# Side-chain changes in a minibinder against molybdenum cofactor cytidylyltransferase

The target was molybdenum cofactor cytidylyltransferase from Bacteroidota.

Target sequence: MTGLIILAAGESSRLGQPKQNLLYNGKTLLQHAIESGQGADCQTIVVVLGANADNIVSVPEVTTIYNKDWKEGMASSIRIGMLEISSKSTIDKVIIMLCDQPFVTSTLLNDLINKQSTSGKSIVASTYNGTTGVPVLFDHSLFSELLSLRGKEGAKNILRNHVADIAEIPFEKGGIDIDTPEDYERLRRLSD

Starting binder sequence: SARERARKIRFLLMLGRVIIQWLSDGDGGGDIATGFDKASEADQHYIRELQRRFIRTAREIQAQ

Computed backbone of the complex, before any changes:
């Protein structure tokens, strides 16, 4: 069974508010990420909050946890999310995603799950802009490494040590981030 | 069930491995006691969280 970790612990602000709360088509970036997981074959969804946690509304259908050590960087959020999701005895695959990729869909998440099953690889990564990254699926064999990440490390850092065991899914819109007012305006135009 | 118990044992062993590796990869160079004492407060907090989950999982296995 597959768990989903949505990393939403960053302190980044855009347009006078936390990035997690930015609206796209009437819903926050965090809500879009949660809905992509709810429409996929993910049996457990964990949202990891950190910075601005008090200003982010919990969704009752998903487990939301607070990482008090969020200032360390991404690794602490991955570790705490992994600790929560891997405690479920039925989870043997985990997808790690960010909340700031609004074009992640339930179809993409299901493609990662199906690709792992057909390829037999322990890792399935999204590819975009000549790079390999999140959303990324790890099977159970990688859980100890995810629990051992440190500092600024993210899920992408594990990929470098497992090159022969990675399958890939194209995600052409994966390089689109919301970092500037121009990025936000571009996002709104693409939704048309 | 026997499958659920086996999964919990696998999780317990994974937690044990991570605790040992985390303590060993610190400044202690493979010395578990030195690794904990030299770890930052944040790292010590994480190690304690792993230990709490380890104990909880062990108790759940014993209750089965």
């Amino acid at each position: 069974m597959t768990g989903l970790i949505i990393l939403a612990a960053g302190e980044s602000s855009r347009l006078g508010q936390p990035k997690q709360n930015l609206l796209y088509n009437g819903k926050t970036l965090l809500q879009h990420a949660i809905e992509s997981g709810q429409g996929a074959d993910c049996q457990t969804i964990v949202v990891v909050l950190g910075a601005n946690a008090d200003n982010i509304v919990s969704v009752p259908e998903v487990t939301t946890i607070y990482n008090k050590d969020w200032k360390e960087g991404m690794a602490s959020s991955i570790r705490i999310g992994m600790l929560e999701i891997s405690s479920k005895s039925t989870i043997d695959k985990v997808i790690i995603m960010l909340c700031d990729q609004p074009f992640v869909t339930s179809t993409l998440l299901n493609d990662l799950i199906n690709k792992q099953s057909t390829s037999g690889k322990s890792i399935v990564a999204s590819t975009y802009n000549g790079t390999t990254g999140v959303p990324v699926l790890f099977d159970h064999s990688l859980f100890s490494e995810l629990l051992s990440l440190r500092g600024k490390e993210g899920a992408k850092n594990i990929l470098r040590n497992h090159v022969a065991d990675i399958a890939e899914i194209p995600f052409e819109k994966g390089g689109i981030d919301i970092d500037t007012p121009e990025d936000y305006e571009r996002l709104r135009r693409l939704s048309d | 069930s026997a499958r659920e118990r086996a999964r919990k044992i696998r999780f317990l062993l994974m937690l044990g491995r991570v605790i040992i590796q985390w303590l060993s990869d610190g400044d202690g160079g493979g010395d578990i006691a030195t690794g904990f004492d030299k770890a930052s407060e944040a790292d010590q907090h994480y190690i304690r969280e792993l230990q709490r989950r380890f104990i909880r999982t062990a108790r759940e296995i014993q209750a089965q």

All structures and binding effects described here were predicted by computation, and none was measured experimentally.

## Variant 1: Lys8Tyr

Lys8, in binder helix 1, only grazed target Ser89. The Lys8Tyr variant's predicted binding fell far below that of the starting design. No reliable bound arrangement emerged, perhaps because a rigid ring fitted this margin less easily than flexible lysine. The starting design remained the current lead.

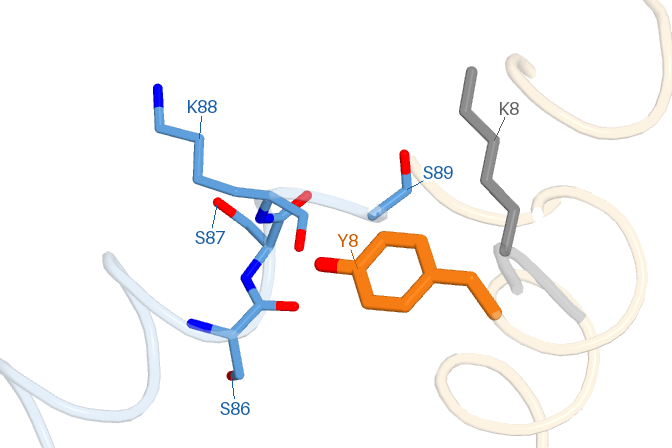
Lys8Tyr overlaid on the earlier pose near target Ser87 and Ser89, with the old side chain gray, the new one orange and target residues blue. The close-ups each come from a single predicted structure, whose polar contacts are dashed; a bond that most other predictions lack is treated as absent in the text.

## Variant 2: Val18Leu

Val18, in binder helix 1, rested against target Ser144 and Leu147. When Val18Leu was assessed, the binder was predicted to outperform the current lead, and the change was kept. Leu18 packed against target Leu147, which its longer hydrophobic side chain may have fitted better. Binder His45 also gained packing with target Asp69, while binder Trp22 lost a backbone hydrogen bond to target Arg150.

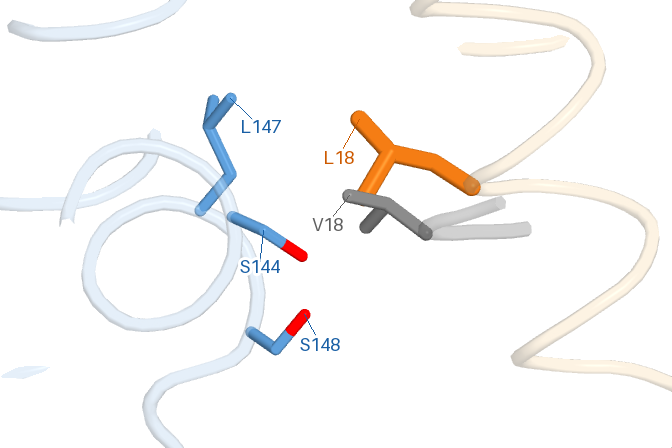
Val18Leu beside target Ser144, Leu147 and Ser148.

## Variant 3: Arg53Tyr

Arg53, in binder helix 3, lay against target Leu83 and formed a salt bridge with Glu84. The Arg53Tyr change severely compromised predicted affinity and was set aside. The binder could not be placed with confidence. Losing the charge pair may have been costly in this particular sequence background.

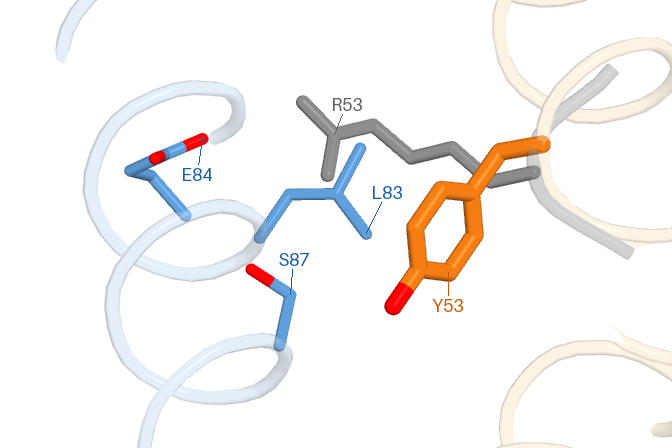
Arg53Tyr overlaid on the earlier pose near target Leu83, Glu84 and Ser87.

## Variant 4: Met14Ser/Leu18Met/Trp22Tyr/Tyr46Met

In binder helix 1, Met14 and Leu18 contacted target Leu147, and Trp22 met target Arg150. Tyr46, in binder helix 3, packed against target Arg79 and Leu83 and hydrogen-bonded to the Leu147 backbone. The four changes were expected to leave the binder far less able to bind than the current lead. No dependable complex emerged. Reduced hydrophobic bulk and the loss of that hydrogen bond were plausible causes, but could not be separated.

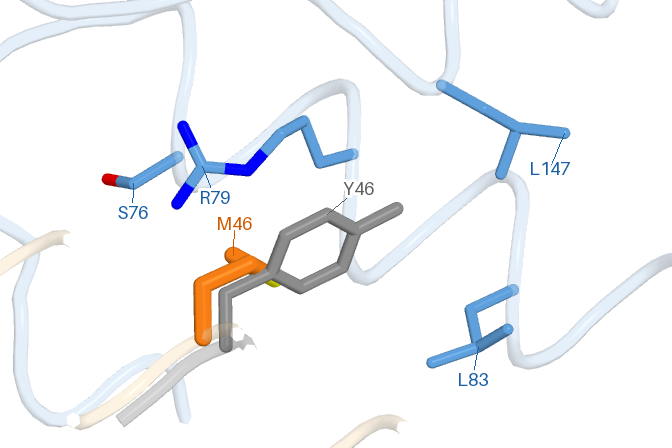
Tyr46Met overlaid on the earlier pose near target Arg79, Leu83 and Leu147.

## Variant 5: Leu15Val/His45Gln/Tyr46Ile/Arg53Tyr

Leu15, in binder helix 1, brushed target Leu83. In helix 3, His45 contacted target Lys68 and hydrogen-bonded to Asp69, while binder Tyr46 and Arg53 both met target Leu83. Replacing all four amounted to a large downgrade in predicted binding, so the current lead stood. The binder's position was uncertain, possibly because several polar interactions along helix 3 were disturbed together.

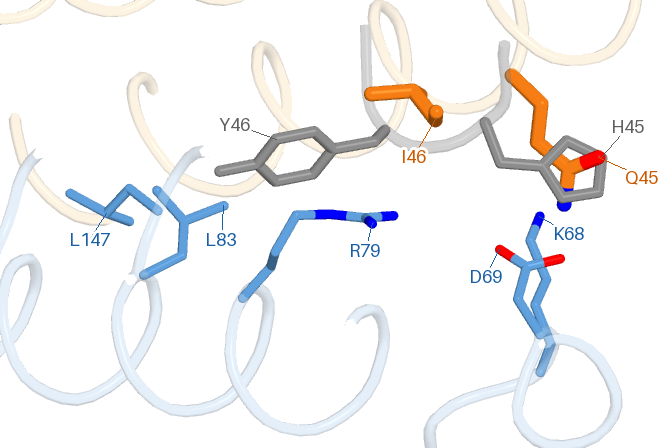
Tyr46Ile/His45Gln overlaid on the earlier pose near target Asp69, Arg79 and Leu147.

## Variant 6: Arg10Glu/Arg56Gln

In the current lead, neither Arg10 in helix 1 nor Arg56 in helix 3 touched the target consistently. The Arg10Glu/Arg56Gln variant's modelled binding surpassed that lead's, and both changes were carried forward. Glu10 only grazed target His140, and Gln56 made no lasting contact, so contacts did not explain the gain. Removing positive charge from the binder may have helped.

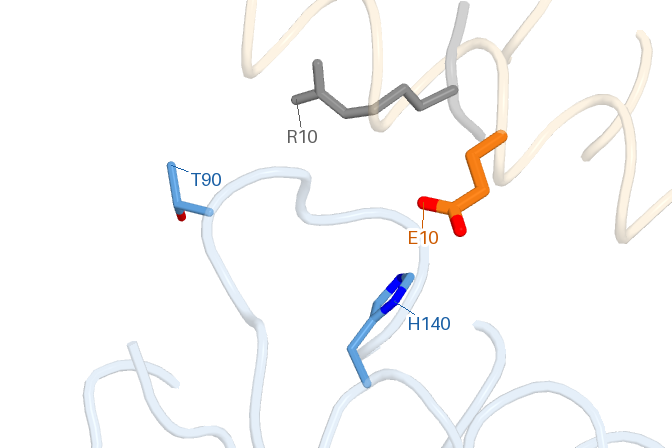
Arg10Glu beside target Thr90 and His140.

## Variant 7: Met14Ile/Asp27Ala/Arg53Tyr/Gln64Met

Binder Met14 lay against target Ser144 and Leu147, and binder Arg53 still engaged target Leu83 and Glu84. The binder's Asp27 in helix 1 and terminal Gln64 had no regular target partners. On assessment, the variant was predicted to outperform the current lead, and all four changes were kept.

Tyr53 packed against target Leu83, Glu84 and Ser87, with a hydrogen bond to Glu84 replacing the salt bridge. Ile14 retained only target Ser144, and binder Glu49 and Leu50 lost their packing with target Leu83. Since Arg53Tyr alone had fared badly, its broad ring contact probably depended on the accompanying changes or on those from variant 6. No single change could be credited.

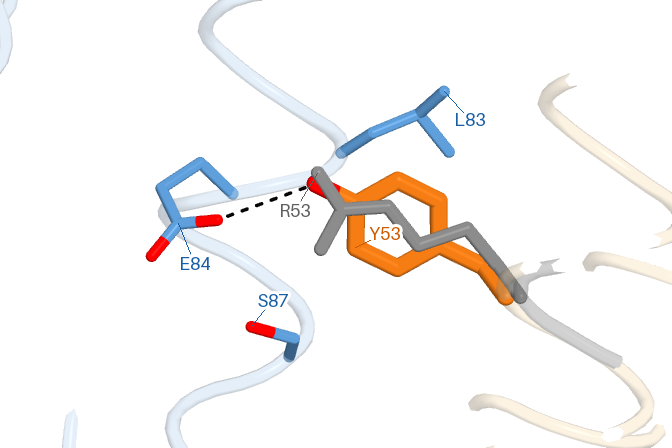
Arg53Tyr beside target Leu83, Glu84 and Ser87.

## Variant 8: Phe11Asn/Gln21Asn/Trp22Leu/Tyr53Ala

Along binder helix 1, Phe11 covered target Ser86 and Ser87, Gln21 skimmed target Ser148, and Trp22 met target Arg79, Ser148 and Arg150. Binder Tyr53 lay over target Leu83, Glu84 and Ser87. Together, the changes sharply reduced predicted affinity relative to the current lead. No clear binding mode remained, plausibly because three aromatic packing surfaces were removed at once.

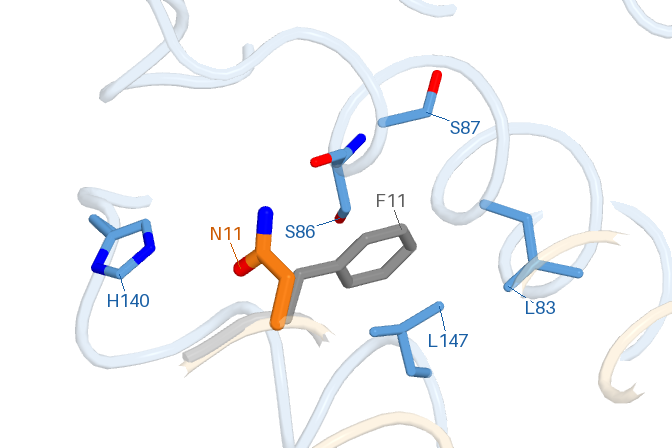
Phe11Asn overlaid on the earlier pose near target Ser86 and Ser87.

## Variant 9: Glu10Met/Tyr46Arg

Binder Glu10 lightly touched target His140, while Tyr46 engaged target Arg79, Leu83 and the Leu147 backbone. Glu10Met/Tyr46Arg was expected to leave the binder much less able to bind than the current lead.

Met10 packed against target His140, and Arg46 formed salt bridges with target Asp69 and Glu72. Binder Arg3 and Arg7 paired with target Asp92, while contacts with target Ser89 and Ile91 were lost. Arg46 lacked the tyrosine's interactions and sat near the positive target Arg79, costs that may have outweighed the new salt bridges.

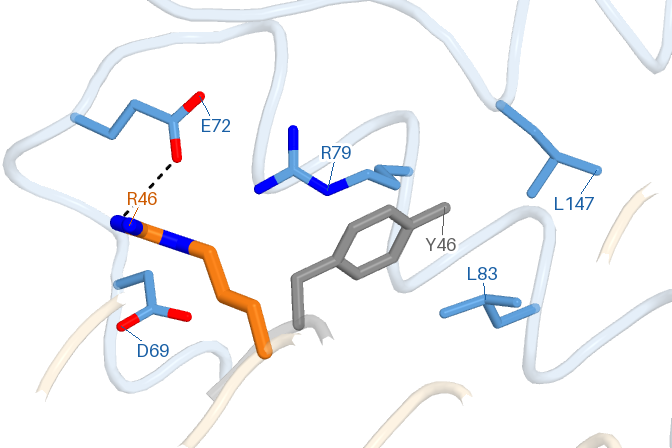
Tyr46Arg beside target Asp69, Glu72 and Arg79.

## Variant 10: Gln21Leu/Asp43Leu

Binder Gln21 skimmed target Ser148. Asp43, in binder helix 3, formed a salt bridge with target Arg150 but lay near the like-charged Glu72. Gln21Leu/Asp43Leu represented a steep downgrade in computed binding from the current lead, with no trustworthy placement. The salt bridge may have been worth more than relief from repulsion, although neither change was tested alone.

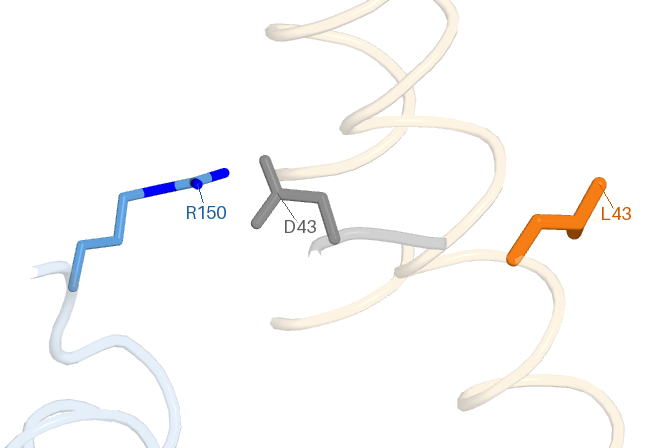
Asp43Leu overlaid on the earlier pose near target Arg150.

## Variant 11: Leu18Gly/Leu50Phe

Binder Leu18 rested on target Leu147 and Ser148, and Leu50, in binder helix 3, just reached target Leu83. The Leu18Gly/Leu50Phe variant's predicted binding lagged far behind the current lead's. The binder moved, with Gly18 brushing target Leu15, Gly16 and Gln17, and Phe50 meeting target Leu23. Glycine offers no side-chain packing and tends to destabilize helices, which may have undermined the original arrangement.

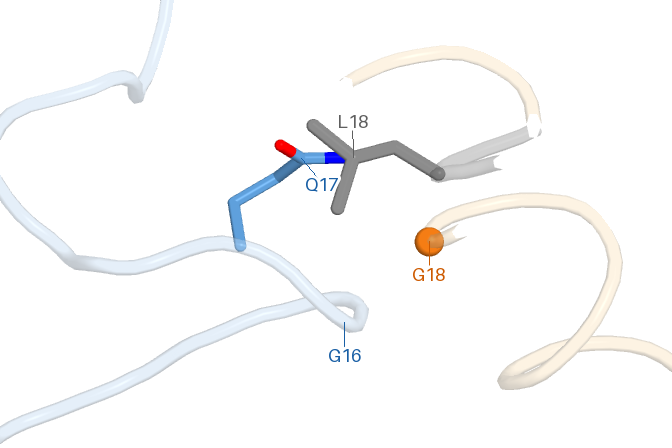
Leu18Gly near target Gly16 and Gln17, with the old binder overlaid on the new pose.

## Variant 12: Lys8Leu/Glu10Gln

Binder Lys8 now packed against target Ser89, and Glu10 grazed target His140. When Lys8Leu/Glu10Gln was assessed, the binder was predicted to underperform the current lead by a wide margin. No reliable complex was obtained. Together with variant 1, this suggested a preference for a flexible, charged residue at position 8, though Glu10Gln could have contributed.

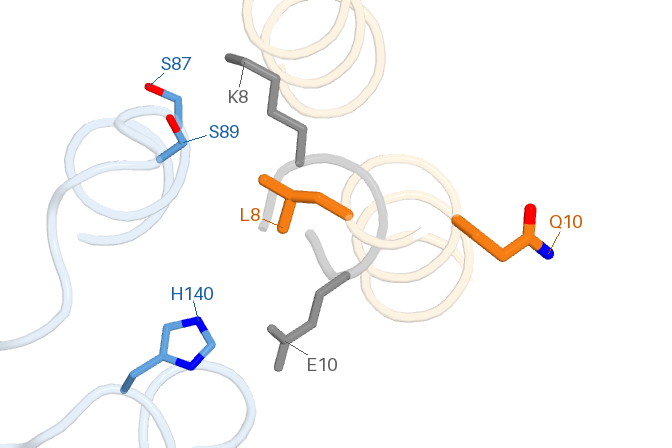
Glu10Gln/Lys8Leu overlaid on the earlier pose near target Ser89 and His140.

## Variant 13: Arg7His/Asp43Tyr/His45Gln/Tyr46Phe

Arg7, in binder helix 1, contacted target Ser89 and His140 and hydrogen-bonded to the Ile91 backbone. Binder Asp43, His45 and Tyr46 made polar links to target Arg150, Asp69 and Leu147, respectively. The changes greatly weakened predicted affinity and were discarded. The bound geometry was unresolved. Histidine's shorter reach, the lost aspartate charge and phenylalanine's missing hydroxyl were all possible causes.

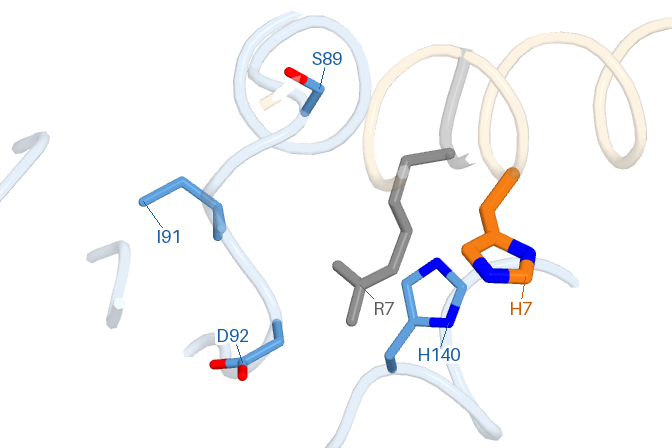
Arg7His overlaid on the earlier pose near target Ser89, Ile91 and His140.

## Variant 14: Glu4Arg/Leu18Tyr

Glu4, in binder helix 1, brushed target Ser89 and Thr90, while Leu18 lay on target Leu147 and Ser148. Glu4Arg/Leu18Tyr was expected to leave the binder far less able to bind than the current lead.

Arg4 grazed target Thr90. Tyr18 met target Ser144 and Ser148 and hydrogen-bonded to the Ser144 backbone, but no longer packed against Leu147. Binder Ile14 lost target Ser144, and binder Arg7 traded target Ser89 for a salt bridge with Asp92. The larger ring may have disrupted more packing than its hydrogen bond repaid.

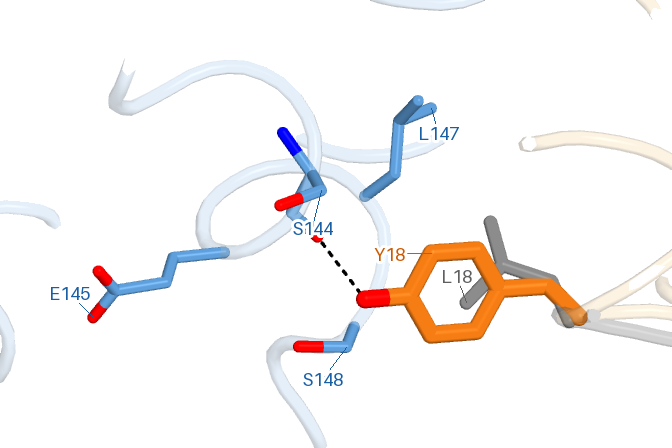
Leu18Tyr beside target Ser144, Leu147 and Ser148.

## Variant 15: Glu4Leu/Tyr46Gln

Binder Glu4 made only glancing contact with target Ser89 and Thr90, whereas Tyr46 linked target Arg79, Leu83 and Leu147. Glu4Leu/Tyr46Gln was a major downgrade in modelled binding from the current lead, and gave no convincing bound structure. Glutamine can form hydrogen bonds but lacks a ring for packing, which made position 46 the likelier cause.

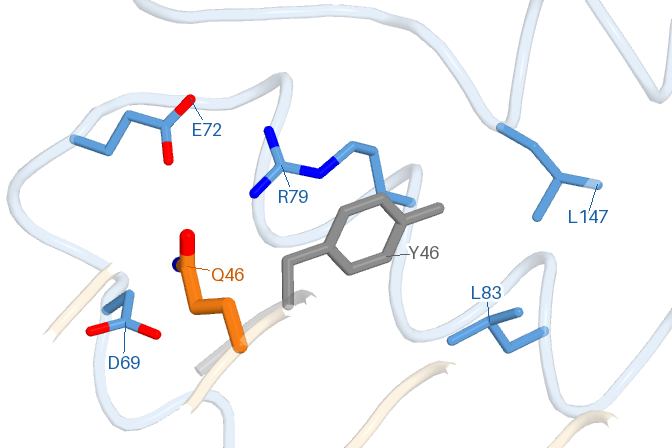
Tyr46Gln overlaid on the earlier pose near target Arg79, Leu83 and Leu147.

## Variant 16: Phe11Arg

Binder Phe11 covered target Ser86 and Ser87. The Phe11Arg variant's predicted binding fell short of the current lead's. Arg11 kept both contacts and added hydrogen bonds to target Ser86 and the Leu83 and Ser86 backbones, while binder Leu50 regained packing with target Leu83. The cost of stripping water from a charged group may have exceeded these gains.

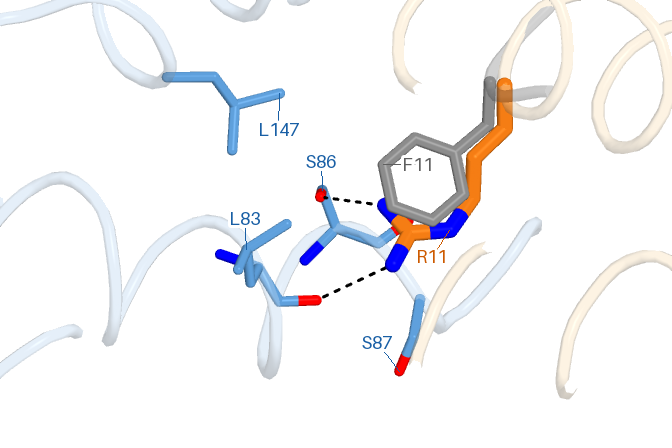
Phe11Arg beside target Leu83, Ser86 and Ser87.

## Variant 17: Asp25Ala

Asp25, in binder helix 1, lay against target Arg150 and formed a salt bridge with it. With Asp25Ala, the binder was predicted to perform about like the current lead, and the change was not adopted. Ala25 scarcely reached target Arg150. The salt bridge apparently added little, perhaps because binder Asp43 paired with the same arginine.

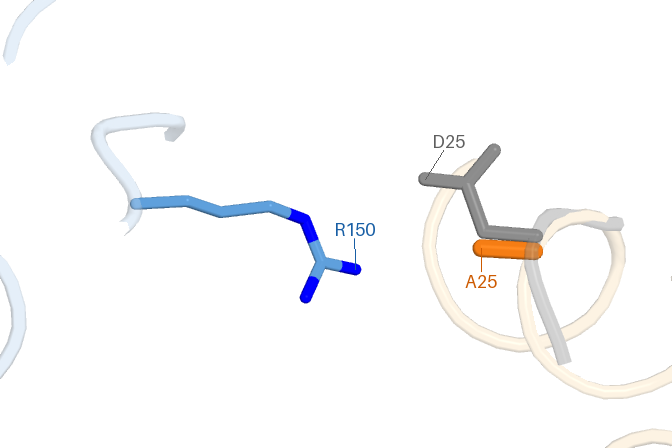
Asp25Ala beside target Arg150.

## The best design and what the target favors

Variant 7 was best overall, with far better predicted binding than the start. It carried Arg10Glu/Met14Ile/Val18Leu/Asp27Ala/Arg53Tyr/Arg56Gln/Gln64Met, and its interface was modelled with confidence.

Final binder sequence: SARERARKIEFLLILGRLIIQWLSDGAGGGDIATGFDKASEADQHYIRELQRYFIQTAREIQAM

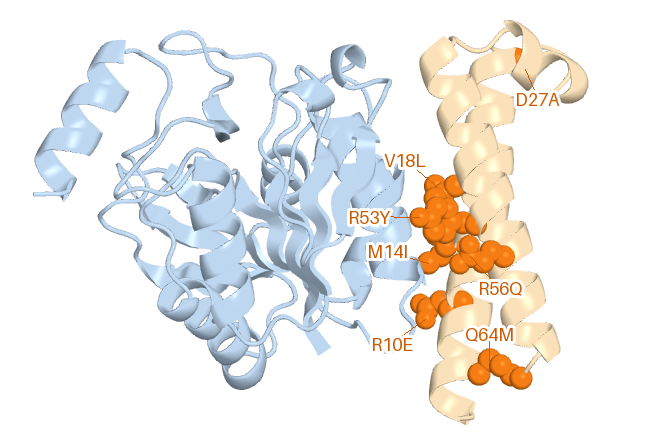
The final complex, with the target pale blue, the binder pale orange and side chains that differ from the start as orange spheres.

On binder helix 1, the predictions favored a row of hydrophobic side chains: Phe11 against target Ser86 and Ser87, Ile14 against target Ser144, Leu18 against target Leu147 and Ser148, and Trp22 against target Arg79 and Arg150. Single changes supported leucine over valine at 18, phenylalanine over arginine at 11, and lysine over tyrosine at 8. The binder's long, basic Arg7 and Lys8 appeared to suit the target loop around Ser89.

On helix 3, the favored design used Tyr46 to combine ring packing with a hydrogen bond to the target Leu147 backbone. Every variant replacing it fared far worse, although all carried other changes. Acidic Asp43 paired with target Arg150, and polar His45 with target Asp69. Tyr53 suited target Leu83 and Glu84, but only in the later sequence background.

The predictions argued against stripping out aromatic residues and, with less certainty about the individual changes, against glycine or tyrosine at binder position 18 or a positive charge beside target Arg79. Added hydrogen bonds and salt bridges did not rescue variants that gave up well-fitted hydrophobic side chains.